# Editing a nanobody against a Brevundimonas DUF6894 family protein

The target, a DUF6894 family protein from Brevundimonas: MASYHYAVTGIAPPTHLTVEAVDDRSANRDAVRFLAELLRDLAVSDCDGSGVRVEVRNAGGDLLGYAVASWSFSADMPDSDGRVPPAPELRR

The starting nanobody, numbered sequentially along its chain: DVQLVESGGGLVQPGGSLRLSCAASESTFSDSSIAWYRQGPGEQRELVAVILSDGSKFYADSVKGRFTISRDNAKNMVYLLMSNLRPEDTAVYYCNRLWRPPWGQGTQVTVSS

Co-folded model of the target and the binder:
């Protein structure tokens, strides 16, 4: 088991979590699962933001990757070719 | 529609321990991810610990190594064992699904000599 750090943004307040996983691949998979569980609950309640991002870092602070979900309604809907806007946390 | 009720708060001395309980009213509790949150005076509510439906556990950096989250699906209970308590742990503690209003009444934890 090794320690990993998730930085969760798009919810208030931004949240930092420590997770134990057997390897990097498991930590990345667990981040996707966490995002899926979070979206299940957020989709039922009123939400202030238009996206959630989970960054994954190893114990040394190295960025391994991130999982992002974003949504947009009304004037920001995708055009007819199915293209979606960039995730709000990733435009910069 | 799921009602979650917090209990087990109280006054405790620094260095002490306390176990909080989160009781659910629905039999589908085992399919839910549950988290403990806390809100200190004048502060935003912050996530403290998470237990996913598969039993995976996540902790805020401020409580790692001191707090332990667990669940008993047969009893529809989630617990937060708080050890080595500090004055800055003083807060109202809430259990809930992941950022899902409405919030319950919470249970007060006060760490003071």
């Amino acid at each position: 088991m090794a320690s990993y750090h998730y930085a969760v943004t798009g919810i208030a307040p931004p949240t930092h979590l420590t997770v134990e996983a057997v390897d990097d691949r498991s930590a990345n998979r667990d981040a996707v699962r966490f995002l899926a569980e979070l979206l299940r609950d957020l989709a039922v309640s009123d939400c202030d933001g238009s996206g959630v991002r989970v960054e994954v870092r190893n114990a040394g602070g190295d960025l391994l990757g991130y999982a992002v979900a974003s949504w947009s309604f009304s004037a920001d809907m995708p055009d007819s070719d199915g293209r979606v806007p960039p995730a709000p946390e990733l435009r910069r | 529609d799921v009602q979650l009720v917090e209990s087990g708060g109280g006054l405790v001395q620094p260095g002490g321990s306390l176990r909080l309980s989160c009781a659910a009213s629905e039999s589908t509790f085992s399919d839910s991810s549950i988290a403990w949150y806390r809100q200190g005076p004048g502060e935003q509510r912050e996530l403290v610990a998470v237990i996913l439906s598969d039993g995976s556990k996540f902790y805020a950096d401020s409580v790692k190594g001191r707090f332990t989250i667990s669940r008993d699906n047969a009893k529809n209970m989630v617990y937060l064992l708080m050890s080595n308590l500090r004055p800055e742990d003083t807060a109202v503690y809430y259990c809930n699904r992941l950022w899902r209003p409405p919030w319950g009444q919470g249970t007060q934890v006060t760490v003071s000599s």

All structures and effects on binding were computed with a model rather than measured.

## R97A+L98F

The R97A+L98F variant ranked far worse than the starting sequence. In the binder's CDR3, R97 had rested against target D41, while L98 had touched target E37, L38 and D41 and made a backbone hydrogen bond to D41. The model could not place the variant reliably, so its contacts were unknown. Removing a positive charge beside an aspartate and crowding the leucine's site with a ring were both plausible causes.

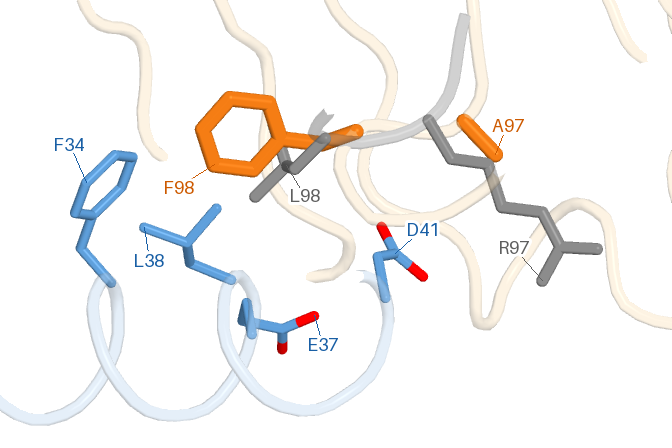
R97A+L98F laid onto the earlier pose near target F34, E37, L38 and D41, with old side chains in gray, new ones in orange and target residues in blue. Here and below, any dashes link polar atoms that lie close in one sampled model; some don't hold up in repeat predictions, and the text doesn't count them.

## W99Y

W99Y was predicted to be helpful, and this variant became the parent sequence. The CDR3 tryptophan had lain against target I11 and L38. Tyrosine kept both contacts and also reached target L42, while binder L98 gained a contact with target F34. The smaller aromatic ring probably fitted more easily among these nonpolar side chains. Because it came alone, this edit could be credited with the gain.

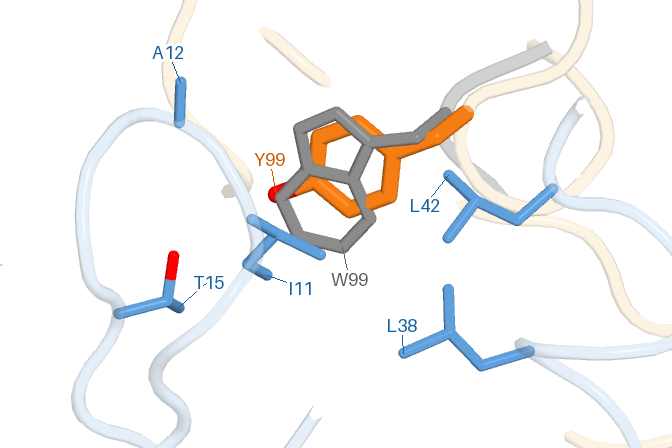
W99Y with target I11, A12, T15, L38 and L42.

## D54E+S56P+R100K

D54E+S56P+R100K ranked better, and all three edits were carried forward. In CDR2, D54 had formed a salt bridge with target R33 but sat near the negative charge of target D30. The longer glutamate kept the bridge without that unfavorable approach. Binder S56 had only grazed target D30, whereas proline settled against it and may also have stiffened the loop.

In CDR3, K100 still touched target D41 but lacked the arginine's salt bridge, which binder R97 now supplied instead. The gain could not be assigned to any one edit.

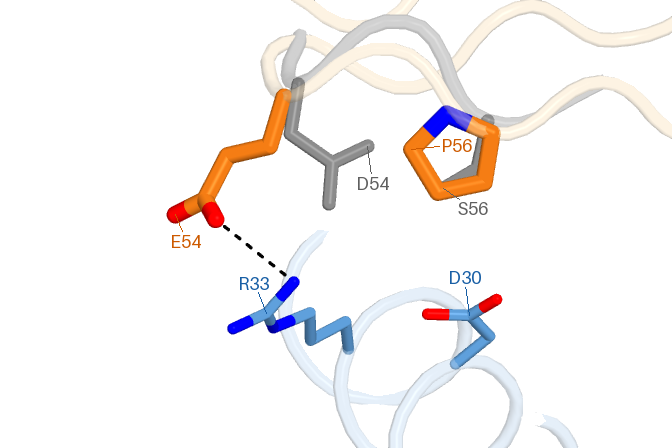
D54E and S56P beside target D30 and R33.

## E54N+P101S

With E54N+P101S, the nanobody was expected to be a stronger binder, so both edits joined the parent sequence. Neutral N54 gave up the salt bridge to target R33 but stayed in contact with it. Binder position 101 remained peripheral, brushing target D46 as proline and target S45 as serine. In the framework, D61 regained a backbone hydrogen bond to target H16 that the previous variant had lost. Whichever edit helped, a salt bridge at position 54 appeared dispensable.

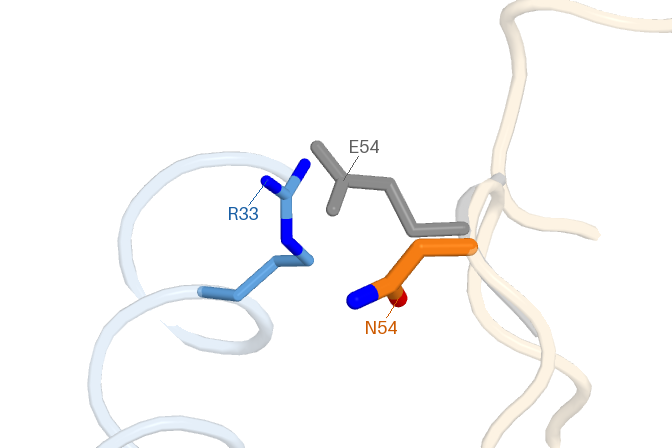
E54N next to target R33.

## D31E+F58V

D31E+F58V was predicted to bind far worse and was discarded. In CDR1, D31 had made a backbone hydrogen bond to target R40, but E31 found no lasting partner. In CDR2, the F58 ring had spanned target Y6, L17 and V19 on the strands and D30 and F34 on the helix. Valine reached only L17 and V19. Either loss could have mattered, and this variant did not separate them.

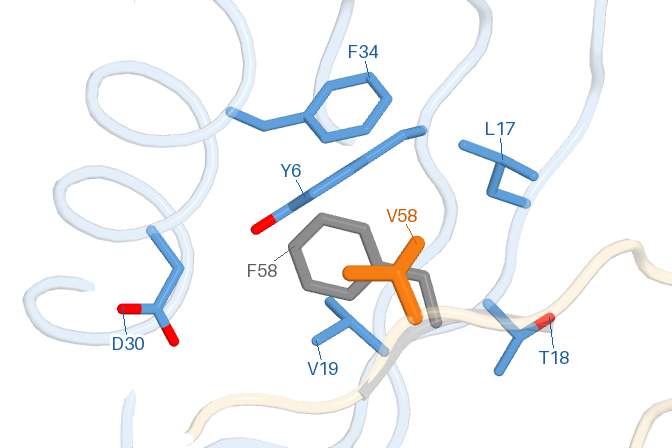
F58V among target Y6, L17, V19, D30 and F34.

## L52I+N54D

The pair L52I+N54D ranked worse than the parent sequence. Isoleucine touched target R33 and F34, as leucine had, and D54 restored the salt bridge to target R33. The contacts therefore offered no clear explanation. Isoleucine branches closer to the backbone and may have fitted less comfortably, and the added charge pair was not enough to produce a net gain.

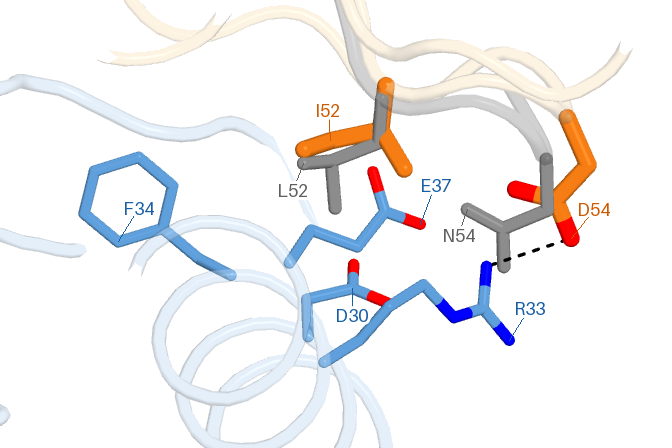
L52I+N54D facing target D30, R33, F34 and E37.

## F58Y+Y59R+K100P

By the score, F58Y+Y59R+K100P was far inferior. Y58 kept the ring's contacts with target Y6, L17, V19 and F34 and hydrogen-bonded to the backbone of target D30. R59 preserved the bond to target T18, which joined two backbones and needed no particular side chain. Binder position 100 traded a glancing contact with target D41 for one with S45.

Elsewhere, binder L52 lost target F34, and binder Q44 lost target P13. The added hydroxyl may have shifted the packing, or proline may have distorted CDR3, but neither effect was isolated.

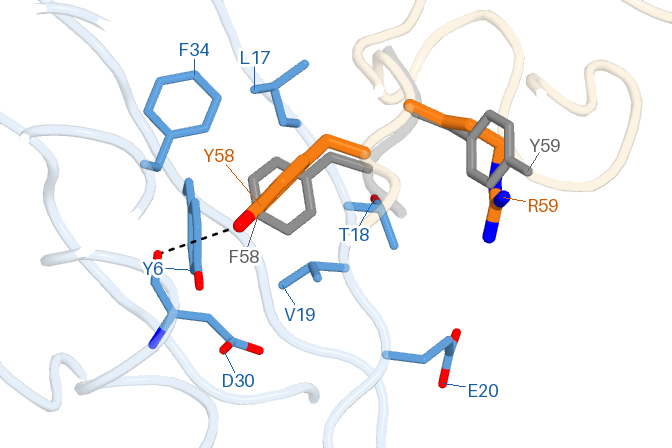
F58Y and Y59R with target Y6, L17, T18, V19, D30 and F34.

## S32G+S33N

The CDR1 edits S32G+S33N were predicted to be very harmful. Position 32 only skimmed target R40, before and after. N33 kept the serine's contact with target E37 and added a hydrogen bond, but binder S53 lost its own bond to that glutamate. Asparagine may thus have displaced an existing partner, while glycine may have made the loop too flexible.

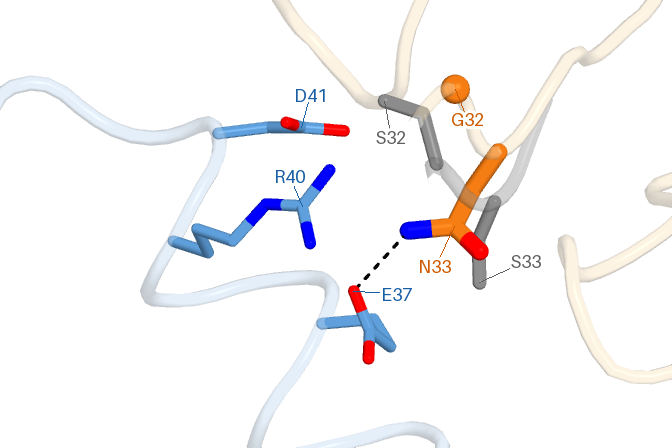
S32G+S33N near target E37, R40 and D41.

## P56M

On its own, P56M ranked far worse. Methionine kept the proline's contact with target D30 and extended to target R33. Nearby, however, binder L52 exchanged target F34 for E37, and binder S53 lost its hydrogen bond to target E37. Proline restricts the backbone, so its value may have lain in holding CDR2 in a shape that positioned these neighbors.

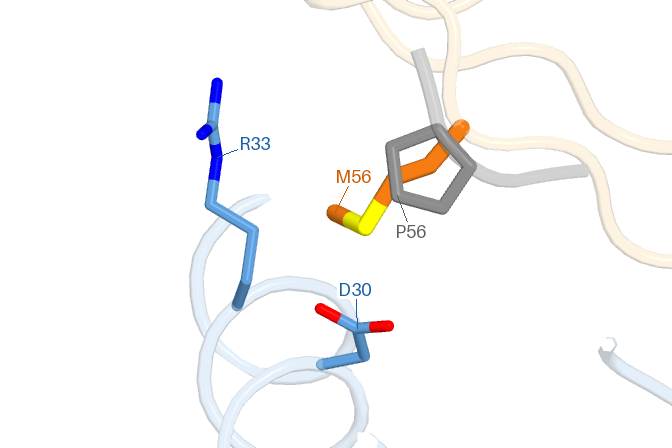
P56M alongside target D30 and R33.

## F58L+R97I

The F58L+R97I variant was expected to be a much weaker binder. L58 retained target Y6, L17, V19 and F34 but no longer reached D30. I97 still touched target D41 but could not form the arginine's salt bridge. Binder V50 and L52 also lost target F34 and R33, respectively. Removing the positive charge near target R40 evidently did not compensate, though the cost of each edit remained unknown.

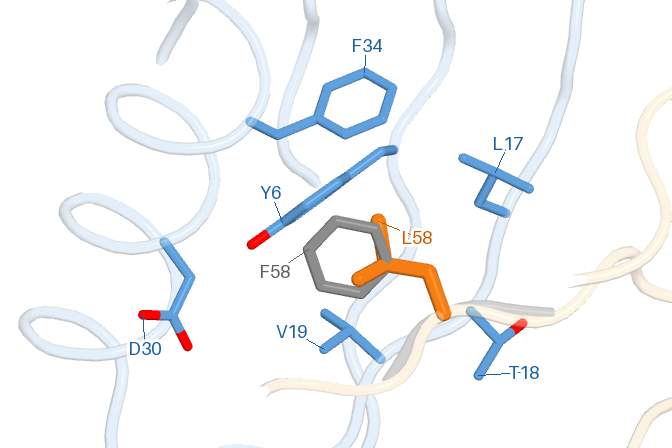
F58L amid target Y6, L17, V19, D30 and F34.

## F58G+Y59I

F58G+Y59I was predicted to be harmless, ranking about level with the parent sequence, which was retained. Without the ring, G58 made only faint contact with target L17, T18 and V19. I59 kept the backbone bond to target T18. New hydrogen bonds linked binder S33 to target E37 and binder N54 to target D30, while binder D61 lost its bond to target T18.

The contacts did not readily explain why so much packing could be spared. Glycine may have let the loop readjust, or isoleucine may have compensated. In either case, a large residue at position 58 was not an absolute requirement.

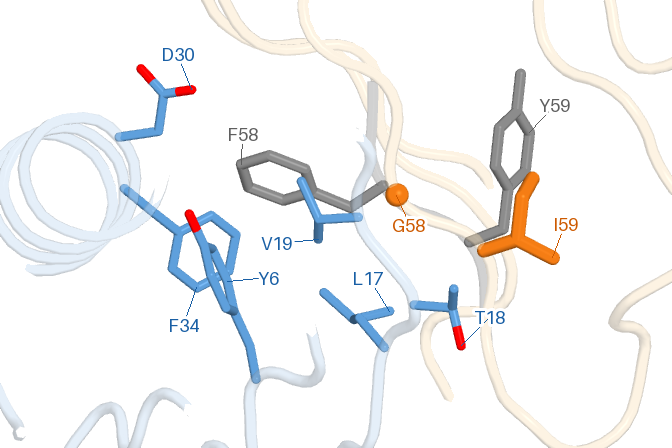
F58G+Y59I with target Y6, L17, T18, V19, D30 and F34.

## L52V+N54S+S101G

Predicted binding was far worse with L52V+N54S+S101G. All three side chains became smaller. V52 left target R33 and F34 and touched E37 instead, S54 scarcely reached target R33, and G101 lost the serine's light contact with target S45. The salt bridge between binder R97 and target D41 also disappeared. Thinner CDR2 packing against the helix was one likely contributor.

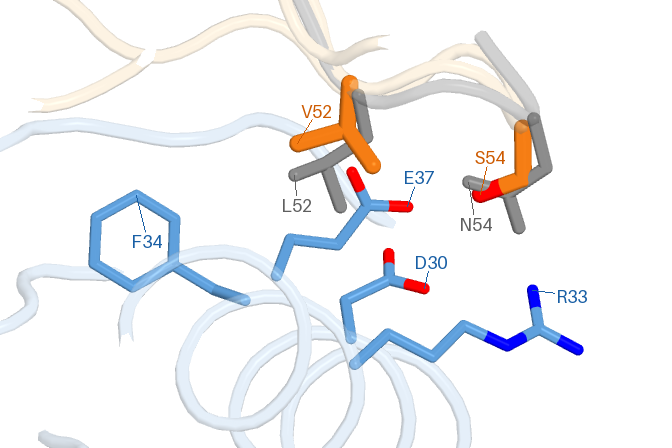
L52V and N54S opposite target D30, R33, F34 and E37.

## P56L

P56L was far inferior to the parent sequence by the score. Leucine lay against target D30 just as proline had, so the local contact did not account for the drop. Farther away, binder V50 lost target F34, and binder D61 lost its backbone bond to target H16. Together with P56M, this suggested that proline's compact, rigid ring mattered more than its nonpolar character.

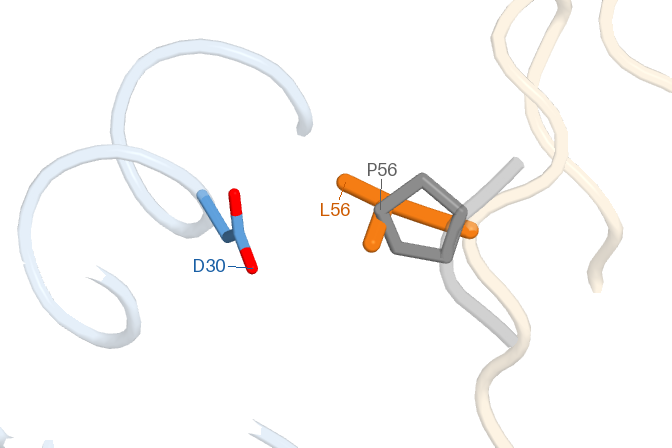
P56L beside target D30.

## S53A+L98M

S53A+L98M was predicted to be harmful. Alanine lacked the hydroxyl of S53, and the hydrogen bond to target E37 was lost. M98 kept the leucine's contacts with target F34, E37 and L38 but not its backbone hydrogen bond to target D41. The loss of either polar link to the helix could have explained the decline.

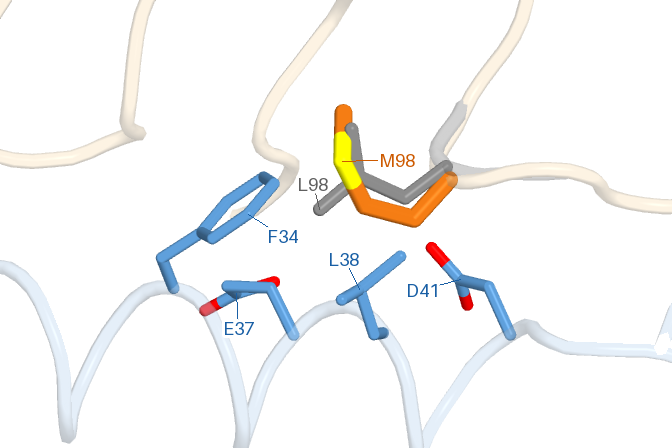
L98M with target F34, E37, L38 and D41.

## V50Y+F58N+R97K

The V50Y+F58N+R97K variant ranked far worse, and no trustworthy complex emerged. In the parent sequence, V50 and F58 had both touched target F34, and R97 had paired with target D41. A bulky tyrosine might have crowded that phenylalanine, asparagine brought a polar group to a largely nonpolar patch, and lysine might have paired differently. Without a reliable structure, these remained conjectures.

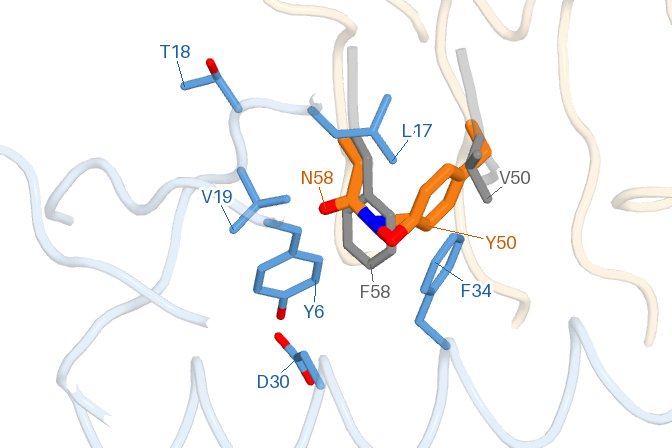
V50Y and F58N with target Y6, L17, V19, D30 and F34.

## L52E+Y59D+Y99F

A much weaker binder was expected from L52E+Y59D+Y99F, whose position on the target was uncertain. Previously, binder L52 had covered target R33 and F34, binder Y59 had bonded to the backbone of target T18, and binder Y99 had met target I11 and L38. The edits added two negative charges and removed a hydroxyl. Burying glutamate against target F34 could have been costly, but no new contacts were available to test that idea.

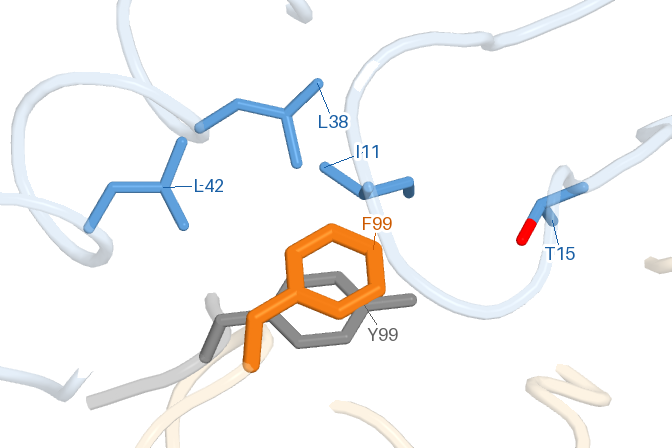
Y99F with target I11, T15, L38 and L42.

## L52S+F58V+Y99F

L52S+F58V+Y99F was predicted to bind far worse, and the model found no convincing arrangement. Binder L52 and F58 had shared target F34, so shortening both may have left that ring poorly covered. Phenylalanine preserved the aromatic character of binder Y99, which had faced target I11 and L38. Since Y99F was not tried alone, the worth of the hydroxyl stayed unknown.

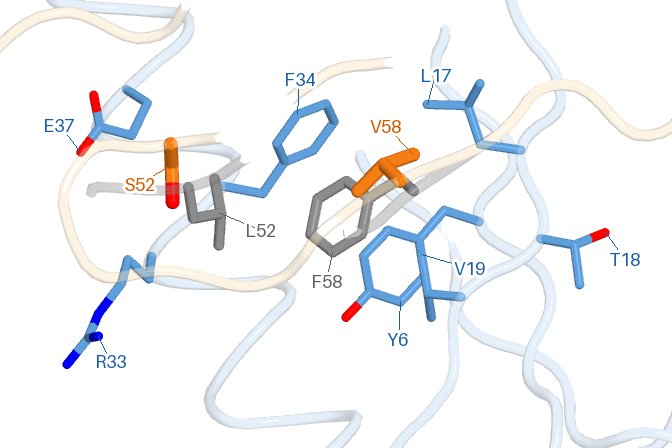
L52S and F58V with target Y6, L17, V19, R33, F34 and E37.

## L52I

The single edit L52I ranked worse. Isoleucine stayed against target R33 but lost the leucine's contact with target F34. The two side chains are isomers, so the difference pointed to shape rather than size. It also suggested that L52I could have accounted for the earlier decline with L52I+N54D, although the F34 contact had survived there.

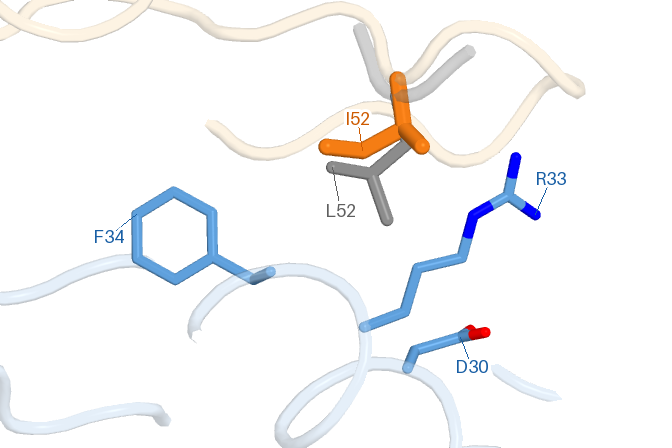
L52I near target D30, R33 and F34.

## S53Y+F58Y

S53Y+F58Y ranked far below the parent sequence. Y53 leaned on target E37 without the serine's hydrogen bond, and Y58 kept target Y6, L17, V19 and F34 but lost D30. Binder L52 and N54 also parted from target F34 and R33, respectively. The added bulk may have pushed CDR2 out of its fit against the helix.

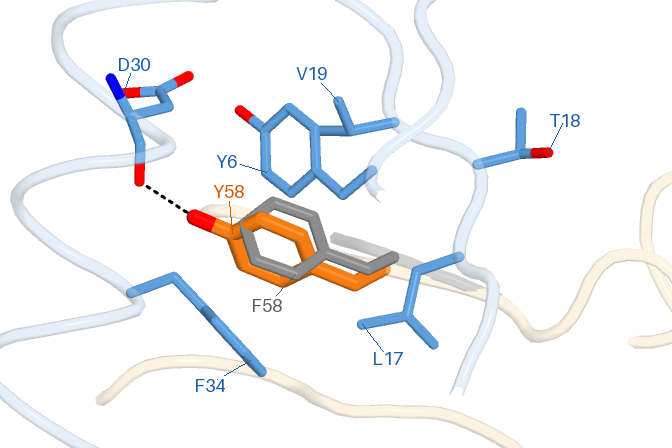
F58Y beside target Y6, L17, V19, D30 and F34.

## The resulting design: D54N+S56P+W99Y+R100K+P101S

The best design was the parent sequence established by E54N+P101S. It ranked far better than the starting nanobody, and its interface was predicted with confidence.

Its sequence: DVQLVESGGGLVQPGGSLRLSCAASESTFSDSSIAWYRQGPGEQRELVAVILSNGPKFYADSVKGRFTISRDNAKNMVYLLMSNLRPEDTAVYYCNRLYKSPWGQGTQVTVSS

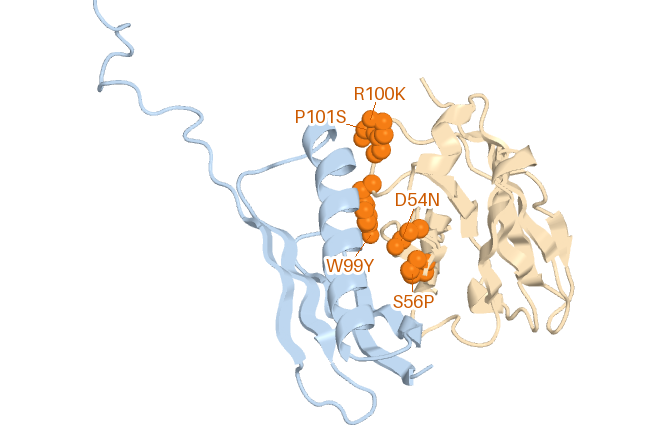
The whole final complex, with the target in pale blue, the binder in pale orange and the side chains that differ from the start as orange spheres.

## What this target wants from a binder

Along the target's helix, the predictions favored closely fitting nonpolar side chains: binder V50, L52 and L98 around target F34, and binder L98 and Y99 against target L38. Single edits supported tyrosine over tryptophan at 99, leucine over isoleucine at 52, and proline over methionine or leucine at 56. The favored design also linked binder D31 to target R40, the small hydroxyl side chain of binder S53 to target E37, and positively charged binder R97 to target D41, though none of these was tested alone. Neutral asparagine sufficed at 54.

Along the strands, binder Y59 and D61 made backbone bonds to target T18 and H16, and binder L47 covered target T15 and L17. Binder F58 bridged strands and helix and was the safest predicted choice there, although F58G was tolerated alongside Y59I.

The predictions disfavored replacing L52 or P56, as well as combinations that removed the polar links to target E37 or D41. They also cautioned against adding a hydrogen bond or salt bridge at the expense of the surrounding fit.